# Designing a nanobody against a DUF6455 domain-containing protein

Our target is a DUF6455 domain-containing protein from Roseobacteraceae.

Target sequence: MHDLDKLKRHAALFDEMAQLQDVDLEQAMLDGHLSIPDLDDAVLRCANCKEPRACAVWQAQQSVPVIQPPAYCQNQELFTELKEG

Starting nanobody, numbered sequentially like the target: QVQLVETGGGLVQAGGSLRLSCAASGNIDDFLHVGWYRQAPGKQRELVAAILITDIRAYADSVQGRFTISRDNAKNAVYLQMNSLTPEDTAVYFCNAAQVLGLGSSDEDNYWGQGTQVTVSS

Predicted structure:
Amino acid sequence: MHDLDKLKRHAALFDEMAQLQDVDLEQAMLDGHLSIPDLDDAVLRCANCKEPRACAVWQAQQSVPVIQPPAYCQNQELFTELKEG
Amino acid sequence: QVQLVETGGGLVQAGGSLRLSCAASGNIDDFLHVGWYRQAPGKQRELVAAILITDIRAYADSVQGRFTISRDNAKNAVYLQMNSLTPEDTAVYFCNAAQVLGLGSSDEDNYWGQGTQVTVSS
């Protein structure tokens, strides 16, 4: 069963989490640091996250670039890799 | 099952343009990405361009600035505008789409068209 609205909601949460960390996903792809399978997997990992409401609330409370996502984020490792280049 | 059909290939002079079209027979709204790969004789299939579910557009270095990917969700179609073509662009171009098998799954299913030949003569 597919839930397009859920998939798109999590894609948006993933994108905003990257922006909060000053990770430019488009540039990472242009630089070869983020592949299409990597981004597909990241969105799927986010779609399996059990804390989307907490994530959205947390994101809305941030006013400065953040060092790392909350501990429950399924994409911690990916963001670490993208920030290290 | 989703079927992808490419059209628009052909023979074109260097410096010319072509527009490829990919029509999907199924609903592609839930695809993680849709796009184009190409394979030249004796080479591995390589990415050309894709539109991801985040609306990011990815391009291979070799086509950046010359090719533009777009899609029309109402027509269930994906397009590749290819400008400033060179002989190095000669290849079979394949439409590709990746569909989520299920939101509880970490796997995806990939669909490929039959390919359309693009030949750029000098």

Every structure and binding outcome here is a computer prediction, and none has been measured in an assay.

## 1. L32R and L52I

We begin with two binder leucines. Leu32 in CDR1 rests against the target's Leu7, Asp40 and Leu44, and Leu52 in CDR2 against its Met29, Ile36 and Leu39.

Put simply, L32R with L52I is predicted to make this binder stick much less tightly. The model cannot place it reliably. A charge among the target's leucines may be costly, but we cannot separate the changes.

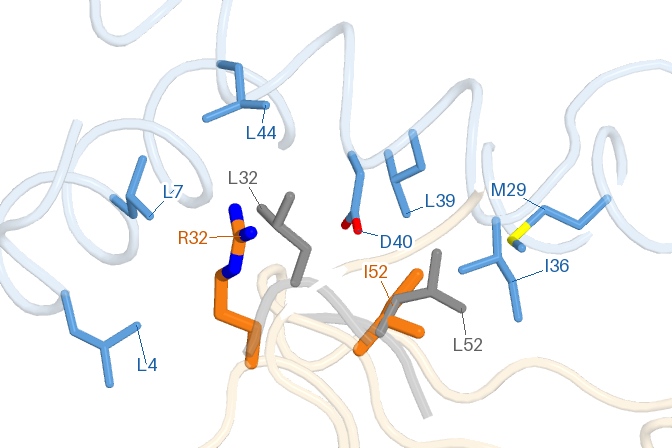
L32R and L52I near target Leu7, Ile36 and Leu44, with old side chains gray, new ones orange and target residues blue. These views use one predicted model apiece and draw its polar contacts as dashes; only those that persist from model to model count as bonds in the text.

## 2. D30Q, L103R, S106N and D107N

In CDR3, Leu103 leans on target Asp3 and Lys6, while Ser106 and Asp107 graze target Leu44. Asp30 in CDR1 brushes target Leu4 and Leu7.

This mutant is expected to bind less avidly than the starting design. No dependable complex emerges. Arg103 might repel target Lys6, though any of the changes could be responsible.

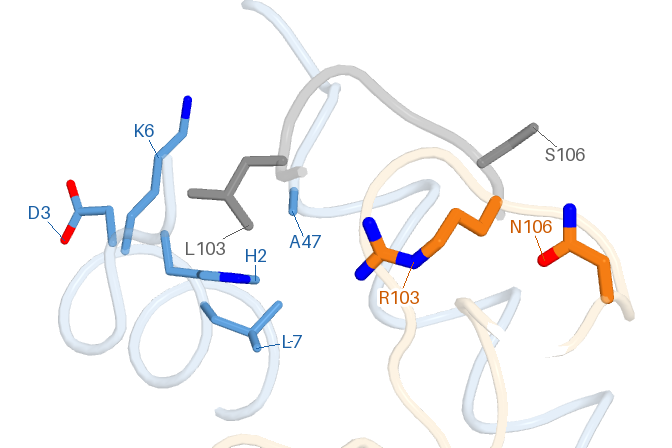
L103R and S106N, overlaid on the earlier pose, with target Asp3, Lys6 and Leu7.

## 3. L32R and S106N

Now we pair changes at Leu32, which meets target Leu7, Asp40 and Leu44, and Ser106, which only skims Leu44.

Swapped into the starting design, they impair predicted binding. Again the position on the target is uncertain. Losing the well-packed leucine seems the likelier cause, but neither change is tested alone.

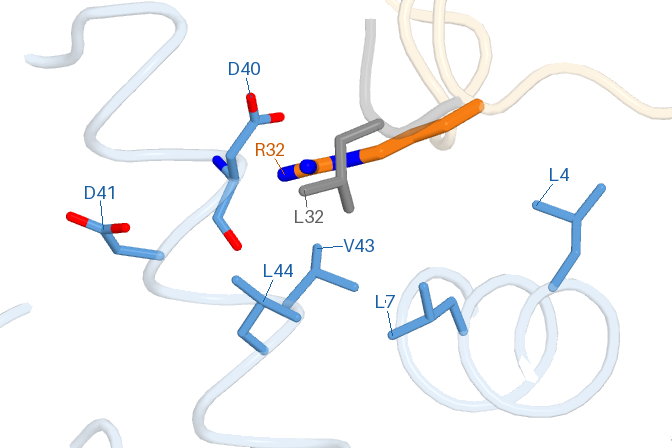
L32R beside target Leu7, Asp40 and Leu44.

## 4. L52F and S105Y

Leu52 covers the target's Met29, Ile36 and Leu39. Ser105 in CDR3 lightly touches its Leu44 and Asn48.

Put simply, these changes leave the binder predicted to stick about as before, so we keep the starting design. Phe52 meets the same hydrophobic partners, and Tyr105 only grazes Leu44. Nearby, the binder's Ile53 trades target Val43 for Lys8, and other gains and losses may cancel.

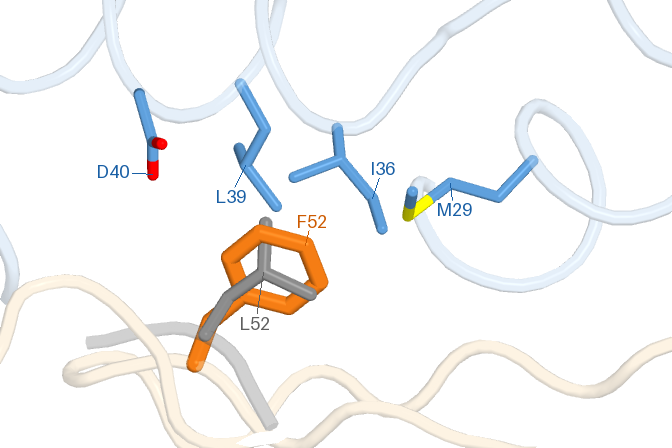
L52F beside target Met29, Ile36 and Leu39.

## 5. L52F and A58L

Here the same change at Leu52 comes with one at Ala58, a small CDR2 residue touching target Met29.

The mutant is expected to bind more avidly, and it becomes the best design so far. Phe52 keeps the leucine's partners, while Leu58 reaches both Met29 and Ile36. Together, the larger side chains probably cover this greasy patch more fully.

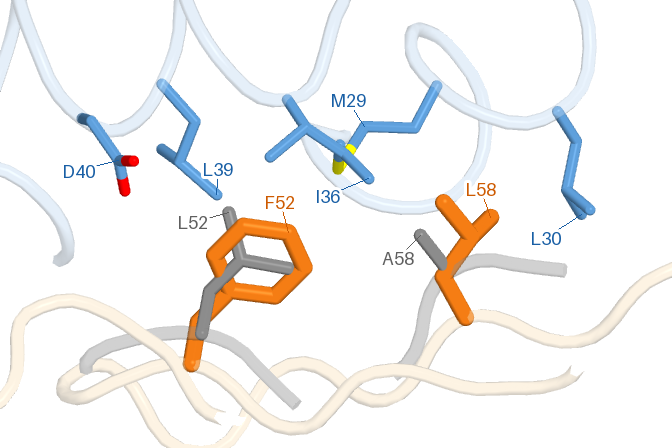
L52F and A58L with target Met29, Ile36 and Leu39.

## 6. L32D and L103I

Leu32 now sits against target Leu7, Asp40, Val43 and Leu44, and Leu103 against target Asp3 and Lys6.

Swapped into the best design so far, these changes severely impair predicted binding. We get no trustworthy structure. Aspartate at 32 is the natural suspect, since it removes hydrophobic surface and puts a negative charge near the target's Asp40.

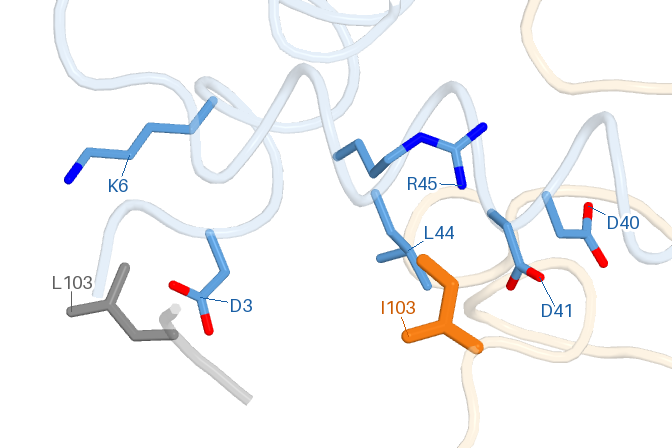
L103I, overlaid on the earlier pose, with target Asp3 and Lys6.

## 7. D29E and R57G

Asp29 in CDR1 touches target Leu4 and forms a salt bridge with target Lys8. Arg57 in CDR2 just reaches target Glu26.

Put simply, this pair is predicted to make the binder stick far less tightly. The model settles on no clear arrangement. A longer acid might misalign the salt bridge, or glycine might loosen CDR2.

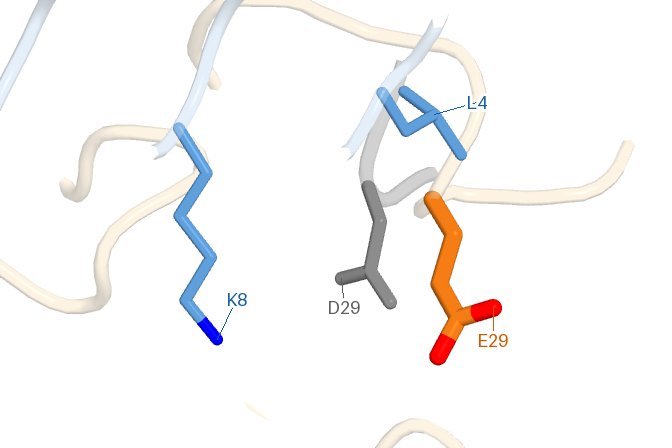
D29E beside target Leu4 and Lys8.

## 8. D30S, Q99E, L103I and E108R

Asp30 brushes target Leu4 and Leu7, and Gln99 in CDR3 has no lasting partner. Leu103 touches target Asp3 and Lys6, while Glu108, also in CDR3, lies against the like-charged target Asp40.

This mutant is expected to bind more avidly than the best design so far, and we carry all four changes forward. Arg108 forms salt bridges with target Asp40 and Asp41, and Ile103 meets target Lys6, Leu7 and Ala47. Ser30 and Glu99 gain no partners. Turning repulsion into attraction is an appealing explanation, although the credit belongs to the group.

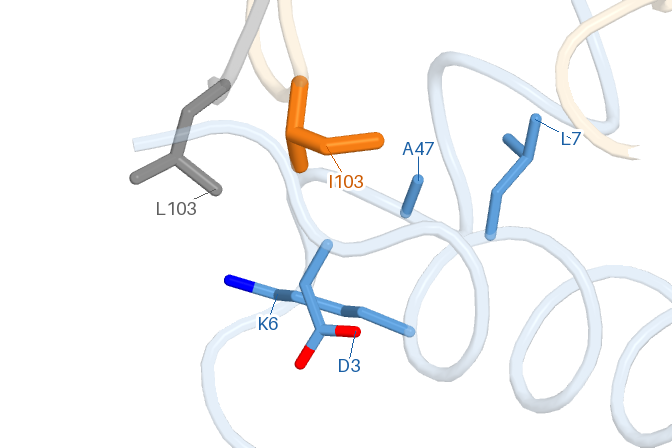
L103I among target Asp3, Lys6, Leu7 and Ala47.

## 9. H33I

His33 in CDR1 lies against target Ile36 and hydrogen-bonds to target Asp40.

Swapped into the best design so far, H33I sharply impairs predicted binding. Ile33 touches target Ile36 and Leu39, but it cannot make that hydrogen bond. The binder shifts, and its Asp29 loses the salt bridge to Lys8. This suggests the histidine holds the interface in register.

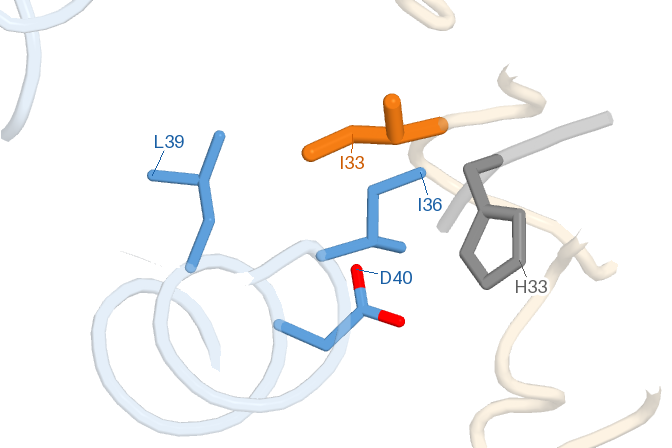
H33I with target Ile36, Leu39 and Asp40.

## 10. L32P and V100N

Leu32 contacts target Asp40, Val43 and Leu44, and Val100 in CDR3 shares that same Leu44.

Put simply, the binder is predicted to stick much less tightly with these changes. It cannot be docked convincingly. Proline may distort CDR1, and asparagine makes a poor partner for leucine.

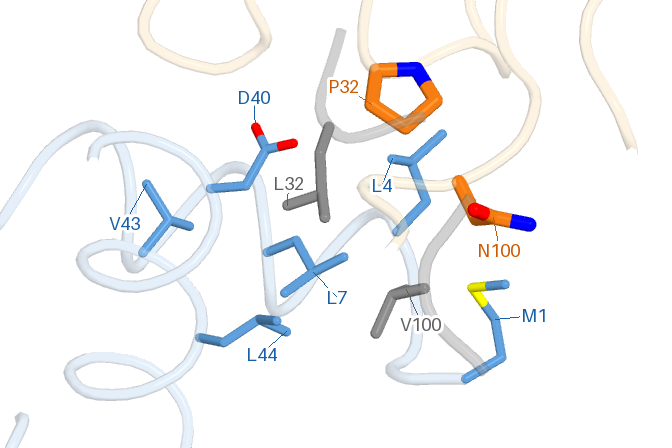
L32P and V100N near target Leu7, Val43 and Leu44.

## 11. D55G

Asp55 sits in CDR2 and makes no consistent contact with the target.

The D55G mutant is expected to bind more avidly, and it becomes the best design so far. Gly55 has no steady partner either, though the binder's Ser105 gains a backbone hydrogen bond to target Asn48. Local contacts don't explain the gain. Perhaps glycine eases the loop's turn, or shedding a negative charge suits this acidic target.

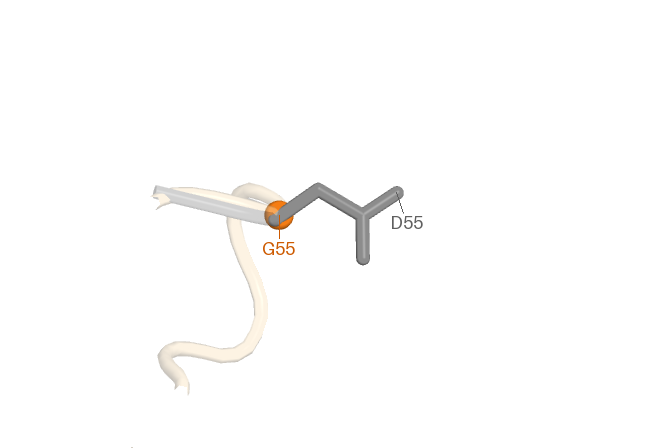
D55G, with no target residue close enough to be drawn.

## 12. F52L, I103F, S106I and R108N

Phe52 covers target Met29, Ile36 and Leu39. Ile103 touches target Asp3, and Ser106 skims target Leu44 and Asn48. Arg108 forms a salt bridge with target Asp41 and a hydrogen bond to the backbone of target Pro37.

Swapped into the best design so far, this set greatly impairs predicted binding. Leu52 keeps the same partners, Phe103 moves to target His2, and Ile106 meets target Asp40 and Leu44. Asn108 holds nothing steadily. Losing the arginine's pairing plausibly contributes, but we cannot apportion the blame.

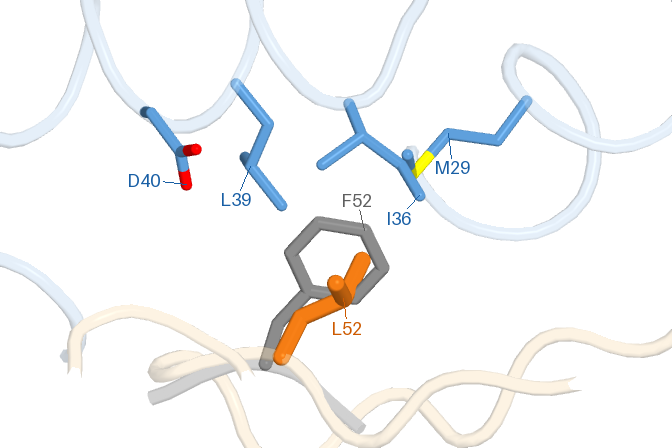
F52L beside target Met29, Ile36 and Leu39.

## 13. L32H and I103R

Leu32 nestles among target Leu7, Asp40, Val43 and Leu44, while Ile103 touches target Asp3.

Put simply, these changes are predicted to make the binder stick far less tightly. No reliable binding geometry appears. Both replace an aliphatic side chain with a polar one, which probably suits the target's nearby leucines poorly.

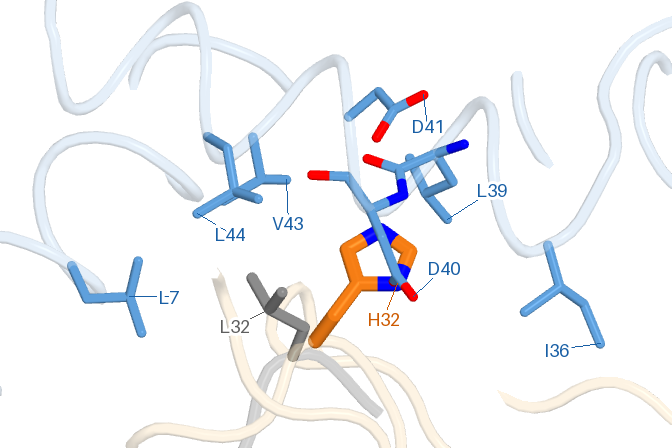
L32H, overlaid on the earlier pose, among target Leu7, Asp40, Val43 and Leu44.

## 14. I56T and S105T

Ile56 in CDR2 lies against target Leu25 and Glu26, and Ser105 makes its backbone hydrogen bond to target Asn48.

This mutant is expected to bind more avidly than the best design so far, and we keep both changes. Thr56 retains the isoleucine's partners and adds target Leu39, while Thr105 has no lasting contact. The binder's Arg57 gains a salt bridge and a backbone hydrogen bond to Glu26, and its Ile103 reaches target Ala47. A smaller residue at 56 may let CDR2 settle closer, though the changes are not separated.

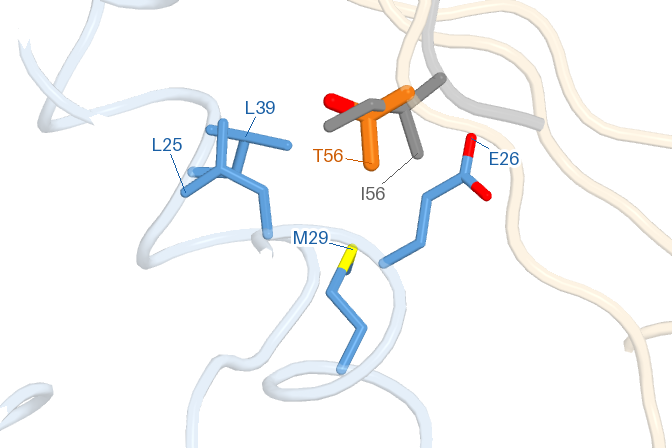
I56T with target Leu25, Glu26 and Leu39.

## 15. F52N and V100I

Phe52 spans the target's Met29, Ile36 and Leu39, and Val100 rests against its Leu7 and Leu44.

Swapped into the best design so far, the pair strongly impairs predicted binding. Ile100 keeps the valine's partners, but Asn52 holds only Leu39, and the binder's Asp29 loses its salt bridge. The likelier cause is a small polar residue leaving the hydrophobic patch uncovered.

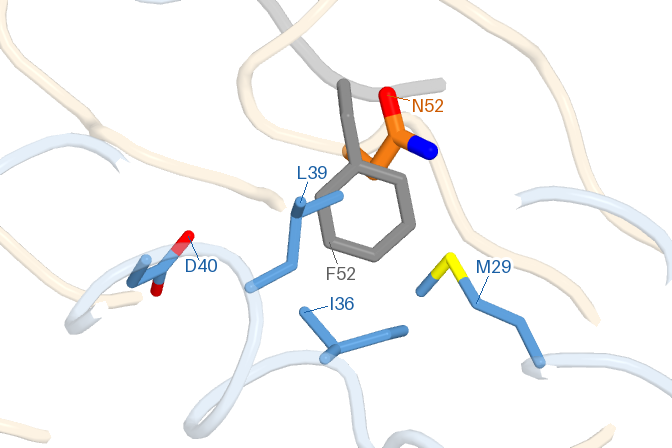
F52N beside target Met29, Ile36 and Leu39.

## 16. I53L and S106T

Ile53 in CDR2 fits among target Leu7, Ala11 and Val43. Ser106 brushes target Leu44 and Asn48.

Put simply, these changes are predicted to make the binder stick less tightly. Leu53 trades Val43 for target Lys8, Thr106 only grazes Leu44, and the binder's Ile103 loses a backbone hydrogen bond to Asn48. Isoleucine's branching may fit better at 53, but contacts are gained elsewhere, so the explanation is tentative.

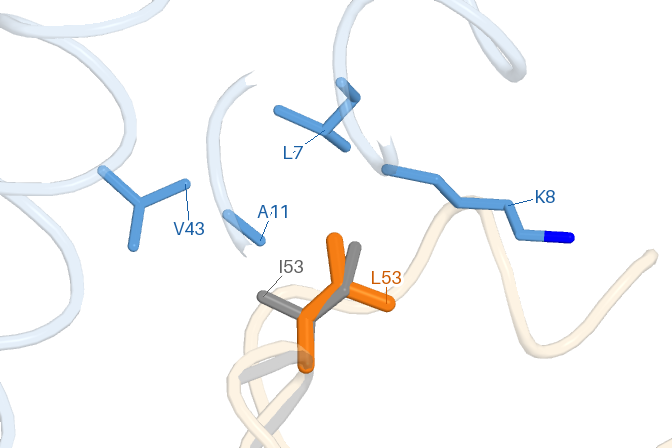
I53L among target Leu7, Lys8, Ala11 and Val43.

## 17. T54I and T56H

Both threonines sit in CDR2, with Thr54 against target Ala11 and Thr56 against target Leu25, Glu26 and Leu39.

This mutant is expected to bind less avidly than the best design so far. Ile54 adds target Asp15 and Leu39, while His56 abandons the threonine's partners to hydrogen-bond with Asp15. The binder's Arg57 loses its salt bridge to Glu26. The extra bulk may displace the loop.

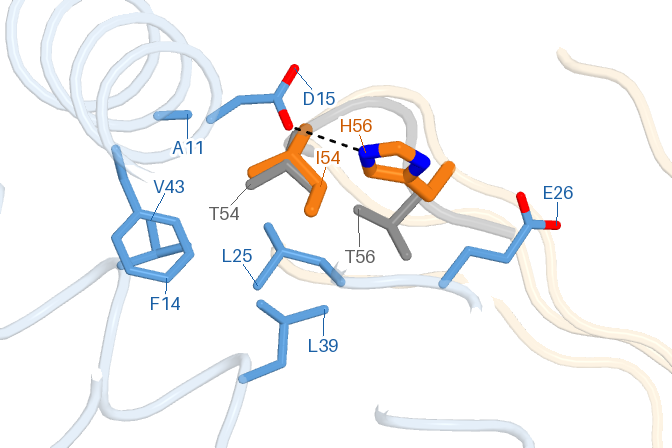
T54I and T56H with target Ala11, Asp15, Glu26 and Leu39.

## 18. S30L and L32Y

In CDR1, Ser30 skims target Leu4 and Leu7, and Leu32 contacts target Asp40, Val43 and Leu44.

Swapped into the best design so far, these changes badly impair predicted binding. The model finds no convincing complex. Tyrosine may be too large here, in keeping with the poorer predictions whenever Leu32 is replaced, although it never changes alone.

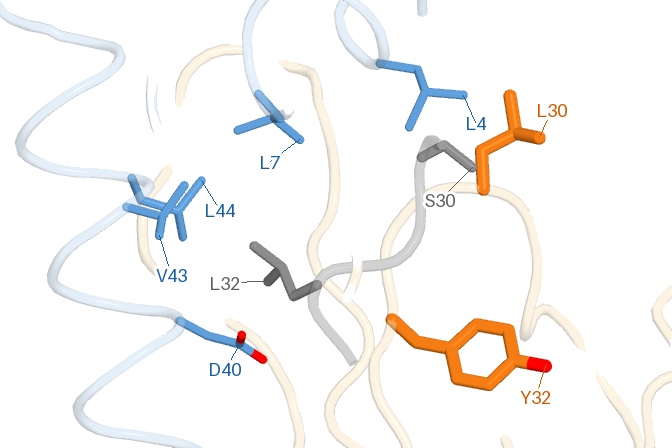
L32Y and S30L near target Leu4, Leu7, Val43 and Leu44.

## What the predictions favor

The overall best comes from step 14. It carries D30S, L52F, D55G, I56T, A58L, Q99E, L103I, S105T and E108R, has a confidently modelled interface, and is predicted to bind far better than the start.

Final nanobody: QVQLVETGGGLVQAGGSLRLSCAASGNIDSFLHVGWYRQAPGKQRELVAAIFITGTRLYADSVQGRFTISRDNAKNAVYLQMNSLTPEDTAVYFCNAAEVLGIGTSDRDNYWGQGTQVTVSS

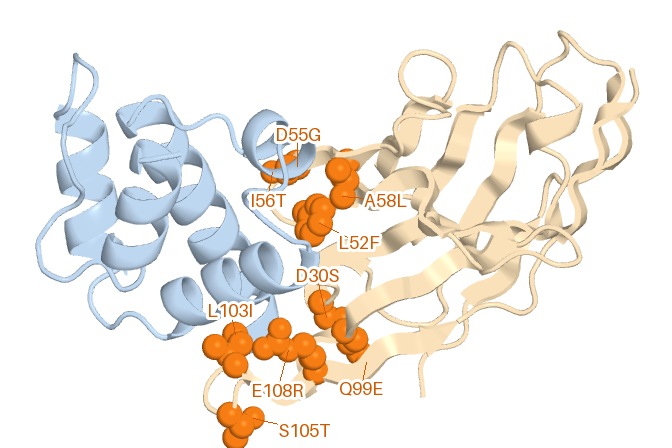
The final complex, with the target pale blue, the binder pale orange and side chains that differ from the start as orange spheres.

So what does this helical surface want? The predictions favor large hydrophobic side chains, Phe52 and Leu58, over the target's Met29, Ile36 and Leu39 patch. They favor aliphatic ones, Leu32, Ile53, Val100 and Ile103, along its Leu7, Val43, Leu44 and Ala47. In CDR2, they favor compact threonines at 54 and 56 with glycine between them.

Around that core, they favor matched polar partners: the binder's His33 with target Asp40, Asp29 with target Lys8, Arg57 with target Glu26, and Arg108 with target Asp41.

They disfavor replacing Leu32, losing the hydrogen bond at 33, putting asparagine at 52 or 100 or arginine at 103, and facing the target's acids with another acid. Only the effects of H33I and D55G are isolated, so the other preferences remain inferences from changes made together.